A protein surface rich in alanine offers a binder little to grip. The site considered here, on 5-carboxymethyl-2-hydroxymuconate isomerase from Acinetobacter, sets small helical side chains among charged and aromatic ones, and a nanobody must cover the nonpolar parts without stranding the polar groups. All structures and outcomes below are computed rather than measured, and real binding may differ.

Target: MPQMIVEYSDNIRNLQKQQLLLDLNQALFATGLVDYPKNIKSRIRENHDFLIGFGEDAQAYIHVHIYILTGRNAAEKKQIADALSDALTAFKAYQAKDVEIQLCVELTEMPLQDYRKVSIRF

Starting nanobody: EVQLVESGGGLVRAGGSLRLSCAASLRSSSLNIPIMGWFRQDPGKEREFVAAIVMSNGITSYPDSVKGRFTISKDNARNAVYLQMNNLKPEDTAVYYCAVLVYDSAVRDYYMYWGQGTQVTVSS

Computed backbone of the complex, before any changes:
């Protein structure tokens, strides 16, 4: 752990998915709050069926949900959320025109005793 | 596999400035440096994150304690980073350690390398 789930609305075109995931993972590791880069697992999903507000104007989103284990204080969690928000805001490798894009970061904690990870080599 | 050269510390009055440098020499073509930065530590205290930079795209990170006063920059050709420390305070007094994340493609794994440390002392 950490885990990241990125979701975006499909009215954002040609989004460079691997580049966004790399930028977010590197920004997270660069906080100094993650011990090992391979613990960061991120994925991205395109949403075809979405609605923002009442659907009256052109709206889009890119939403980052970061899951971390408990044990960090409020300042450390703020640093993580801010680092991801800054990286998301700086990322421009997509096409969108005449649309407002909401860039969101959401942080959730989970207890260590509820987490299991085993590494297997083939 | 990696040699680090640190420089730039010293004694300065409060409100002054210092610039730290860290350069990495890679011994093998299998090595790559995605992230470089600094931590600092006073004796008997936990090591504190200070600054980091993503070498490929220049994204930086700082804790609130130094944001706006410290600036990290890079020189990819030299595998080097620089920390400009402005408006220094007595609380910034610490040993500053260069920290380098290295990926080794021959073993497909990451390693952290730490410098020997550079003393920074800020007098009131």

Numbering runs sequentially along each chain. Every mutation is made in the nanobody, on the current lead, which is initially the starting design.

The first step is I59->N + R108->E + D109->G. I59 rests on target A87, the R108 backbone hydrogen-bonds to target K38, and D109 forms a salt bridge with that lysine and a hydrogen bond with target Y36. The predicted effect on affinity is strongly detrimental. No reliable binding geometry emerges, possibly because several anchors change together.

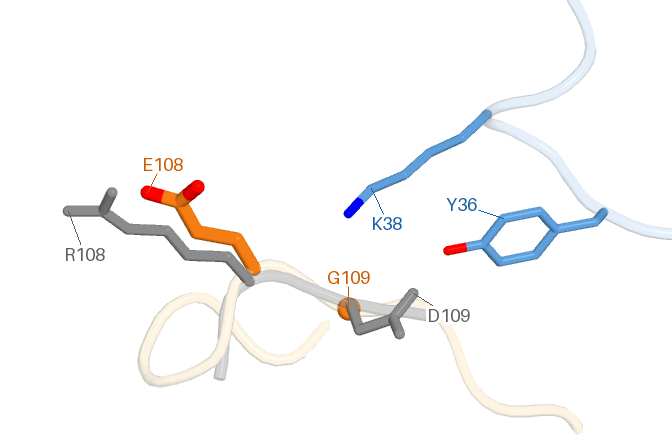
D109->G and R108->E on the earlier pose near target Y36 and K38, with old side chains gray, new ones orange and target residues blue. In every panel, a dashed line is a polar contact in that particular model; the text counts only contacts that most of the models share.

P34->V + S61->Y alters two light contacts: P34 grazes target Q26, and S61 grazes target A30, T31, Q79 and A83. The pair improves predicted binding and becomes the current lead. V34 remains marginal, whereas Y61 lies against target A27, A83, D86 and A87. Nearby contacts shift, with binder F39 gaining target T31 and G32, and binder I59 leaving target A87. A broad ring covering alanines plausibly helps, although neither mutation is tested alone.

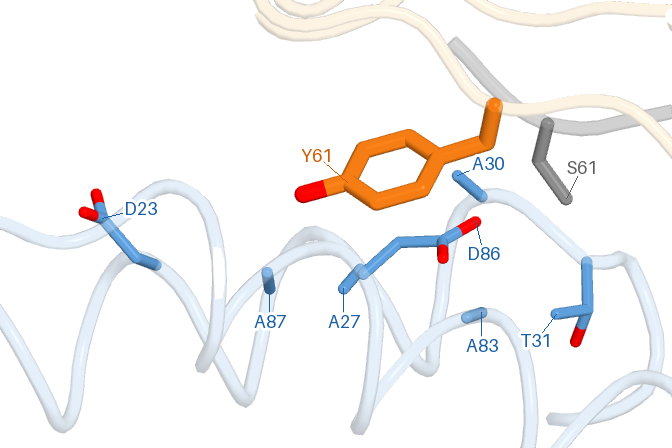
S61->Y among target A27, A83, D86 and A87.

In I35->V + R108->K + Y110->N, the original residues meet target Q26, K38, and both P37 and K38, respectively. The variant shows much poorer predicted binding. It cannot be placed confidently, and the three effects cannot be separated here.

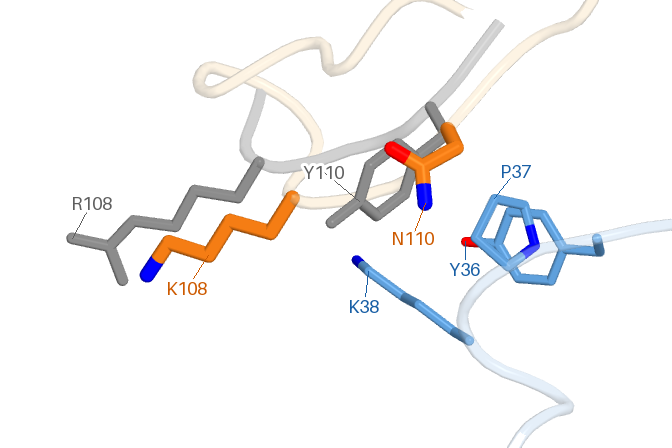
Y110->N and R108->K on the earlier pose, beside target Y36, P37 and K38.

V34->H + M112->G replaces a valine that brushes target Q26 and a methionine that leans on target F29. It is expected to yield a far looser binder. No dependable pose results, perhaps because glycine leaves the phenyl ring uncovered.

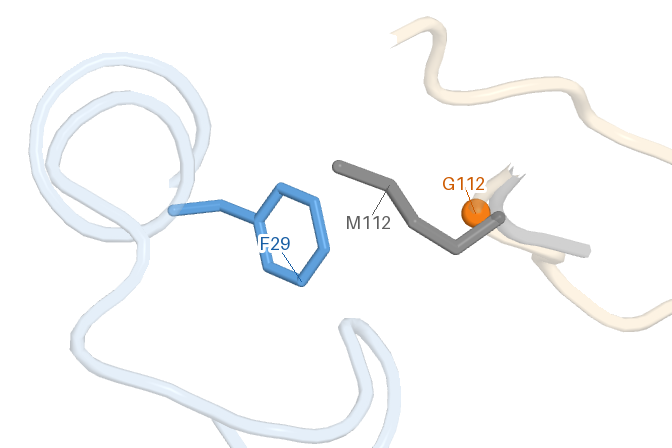
M112->G on the earlier pose, beside target F29.

Y110->N alone replaces the ring lying against target P37 and K38. The computed effect on affinity is severely detrimental, so this mutation could by itself account for the third step. The complex loses its definition, probably because a small amide cannot cover proline and the lysine's hydrocarbon stem as a ring does.

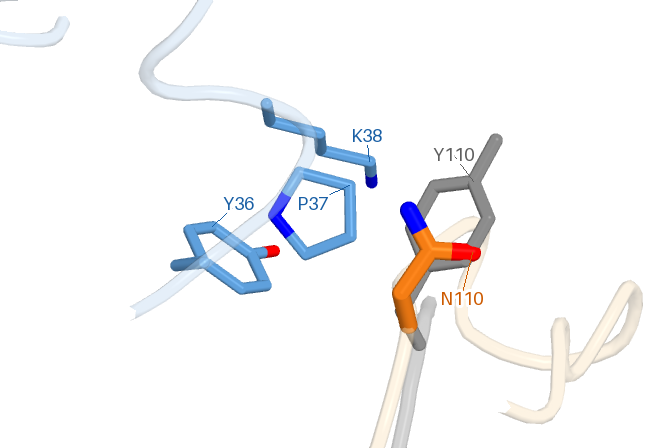
Y110->N on the earlier pose, beside target Y36, P37 and K38.

Next comes I35->T + Y61->L + M112->F. I35 touches target Q26, Y61 spans target A27, A83, D86 and A87, and M112 meets target F29. The combination sharply reduces predicted binding. With the pose uncertain, contacts cannot identify the cause.

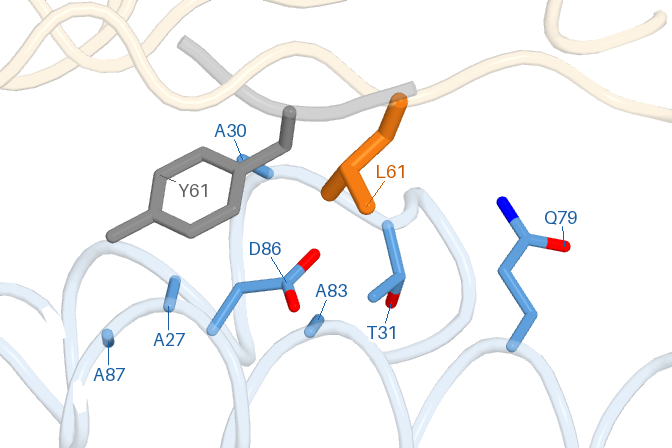
Y61->L among target A27, A83, D86 and A87.

M55->W + V107->L + R108->Q changes two residues with no steady partner and the arginine whose backbone bonds to target K38. The variant shows better predicted binding, and all three mutations are carried forward. W55 and L107 still lack steady contacts, and Q108 keeps the bond, as a main-chain interaction allows. The contacts do not explain the gain.

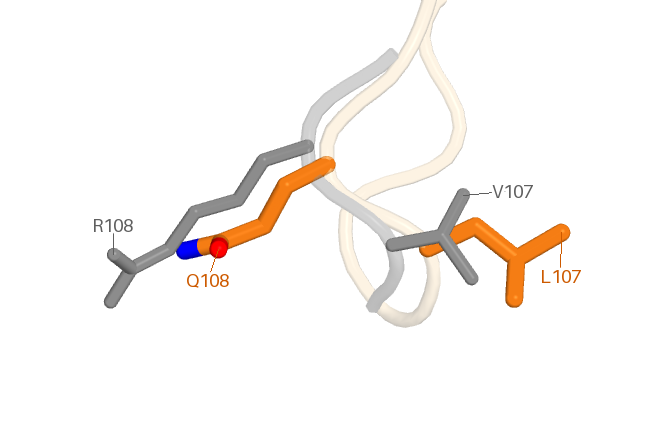
R108->Q and V107->L, with no target residue near enough to draw.

V54->L + M112->E alters the partners of target Q26 and F29, respectively. It yields a much looser binder in the prediction. L54 retains its contact, but E112 only skims the phenylalanine, and a salt bridge from binder K67 to target D86 disappears. A carboxylate likely suits that nonpolar ring poorly, though L54 may contribute.

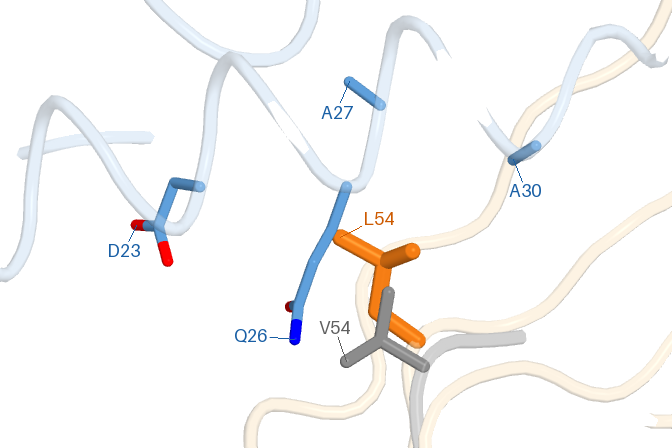
V54->L near target D23, Q26, A27 and A30.

A52->F + Y61->M enlarges an alanine seated on target A30 and replaces the ring now over target A27, D86 and A87. The expected effect on affinity is strongly detrimental. No convincing pose is found, and crowding at the close alanine pairing is one plausible cause.

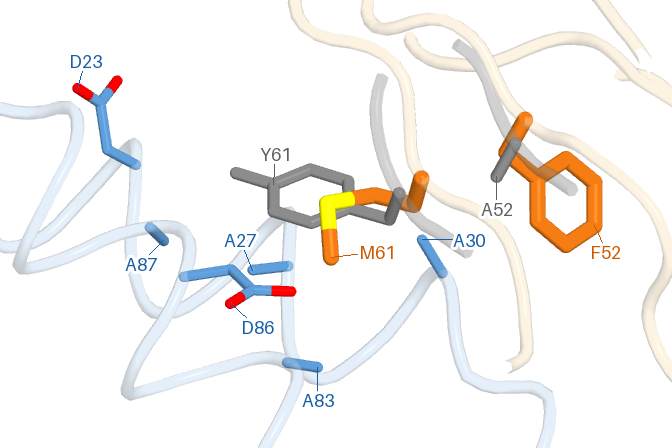
Y61->M and A52->F near target A27, A30, D86 and A87.

L101->Q + M112->F changes two residues that share target F29, with L101 also reaching target P37. The pair greatly reduces modelled binding. The interface is unresolved; added polarity, a rigid ring or both may disturb this hydrophobic cluster.

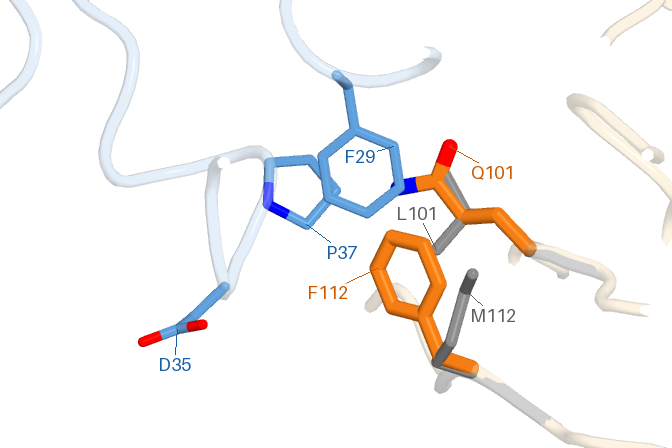
L101->Q and M112->F on the earlier pose, near target F29, D35 and P37.

S28->T adds a methyl group to a residue with no lasting target contact. The variant shows essentially unchanged predicted binding and is not kept. Threonine likewise finds no partner, which probably explains the indifference.

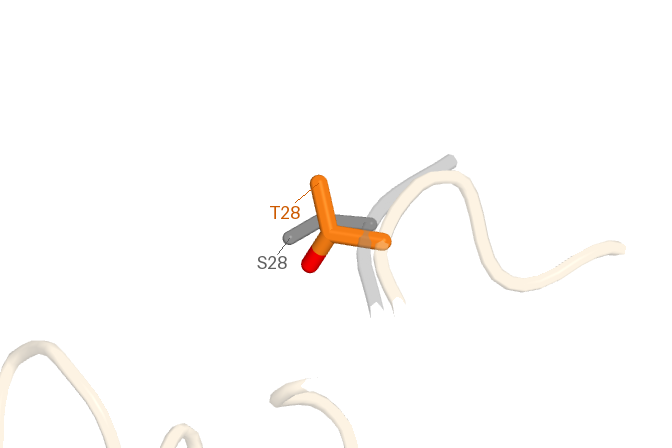
S28->T, with no target residue near enough to draw.

I59->M replaces an isoleucine that now only brushes target D23. It is predicted to yield a tighter binder and becomes the current lead. M59 settles against target A90, suggesting that the longer, unbranched chain reaches a methyl group that isoleucine misses.

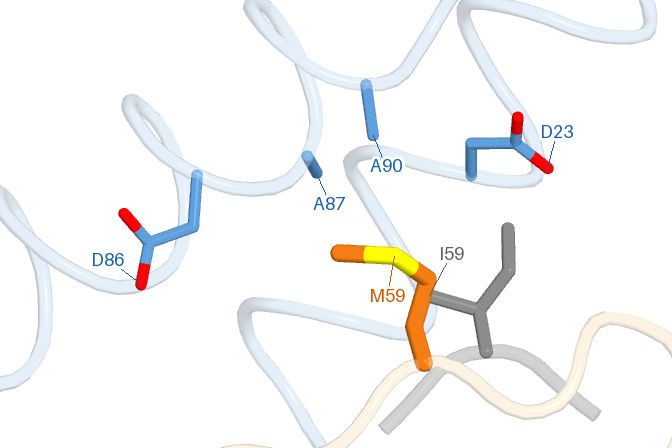
I59->M near target D23, D86, A87 and A90.

In Y61->F + L101->P, the tyrosine currently covers target A27, A30 and A83, while the leucine bridges target F29 and P37. The predicted effect on affinity is detrimental. F61 keeps all three alanines, but P101 loses target P37, and binder I35 loses target Q26. This points toward the new proline without excluding a role for the missing hydroxyl.

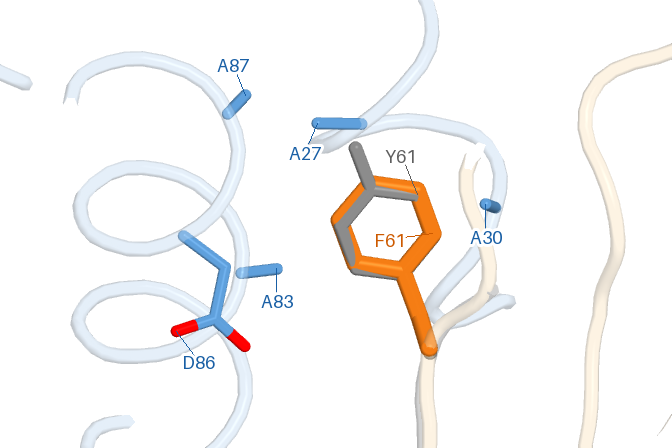
Y61->F among target A27, A30 and A83.

A52->Y + Y61->F + Y110->S changes the residue on target A30, the ring over the target's alanines, and the ring against target P37 and K38. Together they sharply reduce computed binding. No trustworthy pose remains. Since F61 kept its contacts in the previous step, bulk at 52 and ring loss at 110 are likelier causes.

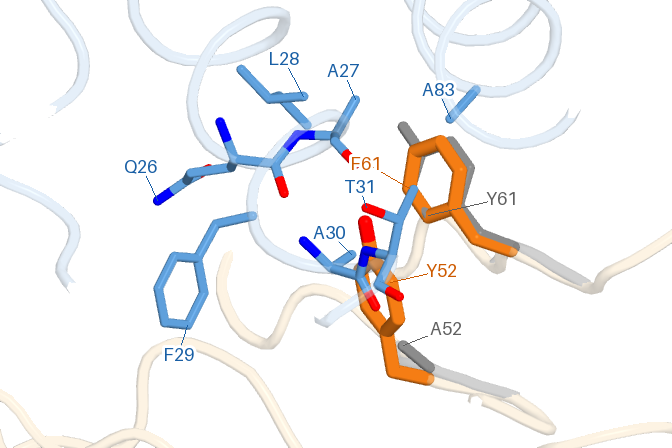
Y61->F and A52->Y on the earlier pose, near target A27, A30 and A83.

A52->F + Y110->V + M112->V alters the partners of target A30, of P37 and K38, and of F29, respectively. The variant shows far poorer predicted binding. Its placement is uncertain, and it may overfill one spot while underfilling two others.

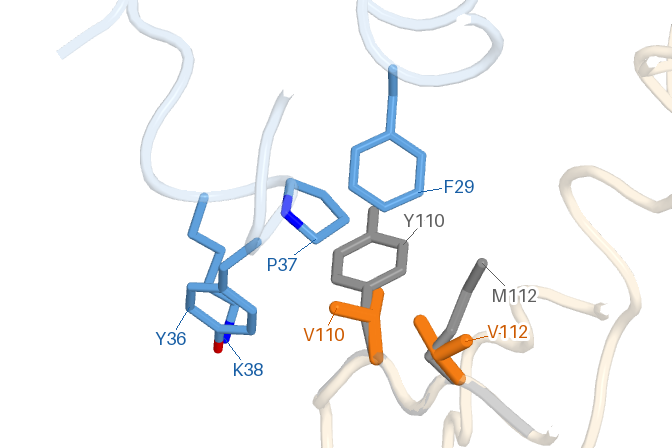
Y110->V and M112->V on the earlier pose, near target F29, Y36, P37 and K38.

Y110->L puts an aliphatic group in place of the ring on target P37 and K38. It is expected to yield a looser binder, though the loss is smaller than with asparagine. L110 holds only the proline, and hydrogen bonds from binder Q108 and D109 to target K38 and Y36 vanish. Hydrophobicity apparently does part of the job, while tyrosine also positions its loop neighbors.

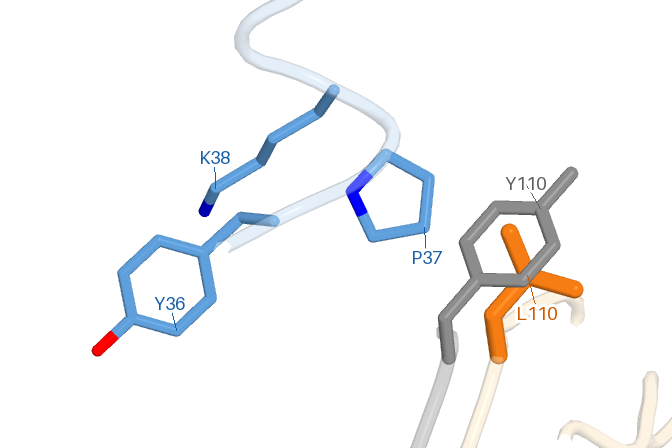
Y110->L beside target Y36, P37 and K38.

L101->K introduces a charge where leucine contacts target F29 and P37. The modelled effect on affinity is severely detrimental. The nanobody has no well-defined placement, probably because burying an ammonium group against nonpolar rings costs hydration without compensation.

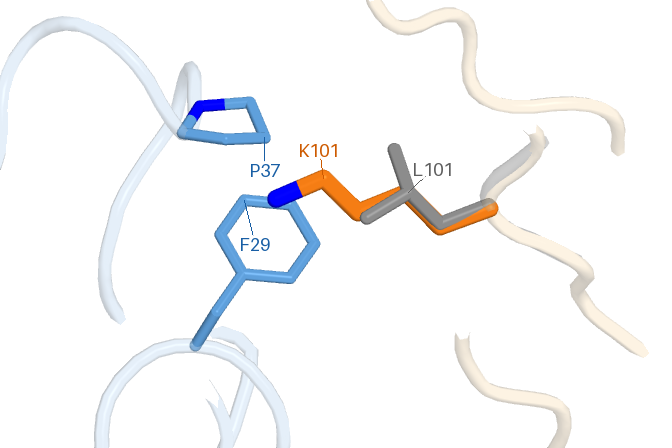
L101->K on the earlier pose, beside target F29 and P37.

The best design carries P34->V + M55->W + I59->M + S61->Y + V107->L + R108->Q. Its interface is confidently modelled, and it is predicted to bind far better than the start.

Final nanobody: EVQLVESGGGLVRAGGSLRLSCAASLRSSSLNIVIMGWFRQDPGKEREFVAAIVWSNGMTYYPDSVKGRFTISKDNARNAVYLQMNNLKPEDTAVYYCAVLVYDSALQDYYMYWGQGTQVTVSS

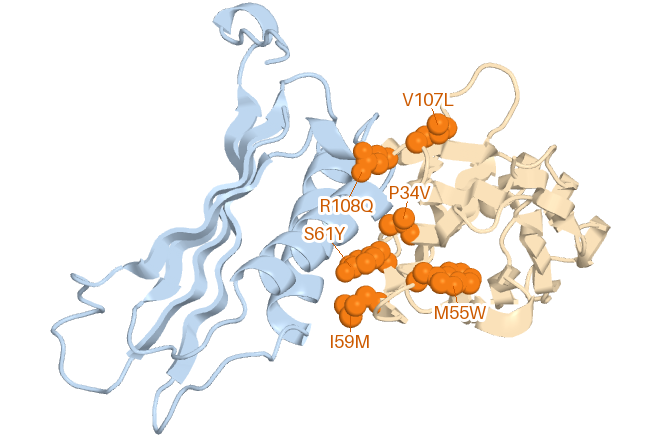
The final complex, with the target pale blue, the binder pale orange and side chains differing from the start as orange spheres.

The predictions favor a binder that covers two regions. Over the target's helical alanines, they favor a ring at binder position 61 and a long, flexible nonpolar chain at 59. Position 52, opposite target A30, is probably best left small, although large residues appear there only alongside other mutations.

Around target F29, P37 and K38, they favor binder L101 and Y110, both supported by single mutations. Evidence from combinations also argues for keeping binder M112 on the phenylalanine and D109 paired with the lysine, while position 108 bonds through its backbone and accepts glutamine. The changes to avoid are charge or polarity in this hydrophobic cluster, added bulk against target A30, and removal of the ring at binder position 110.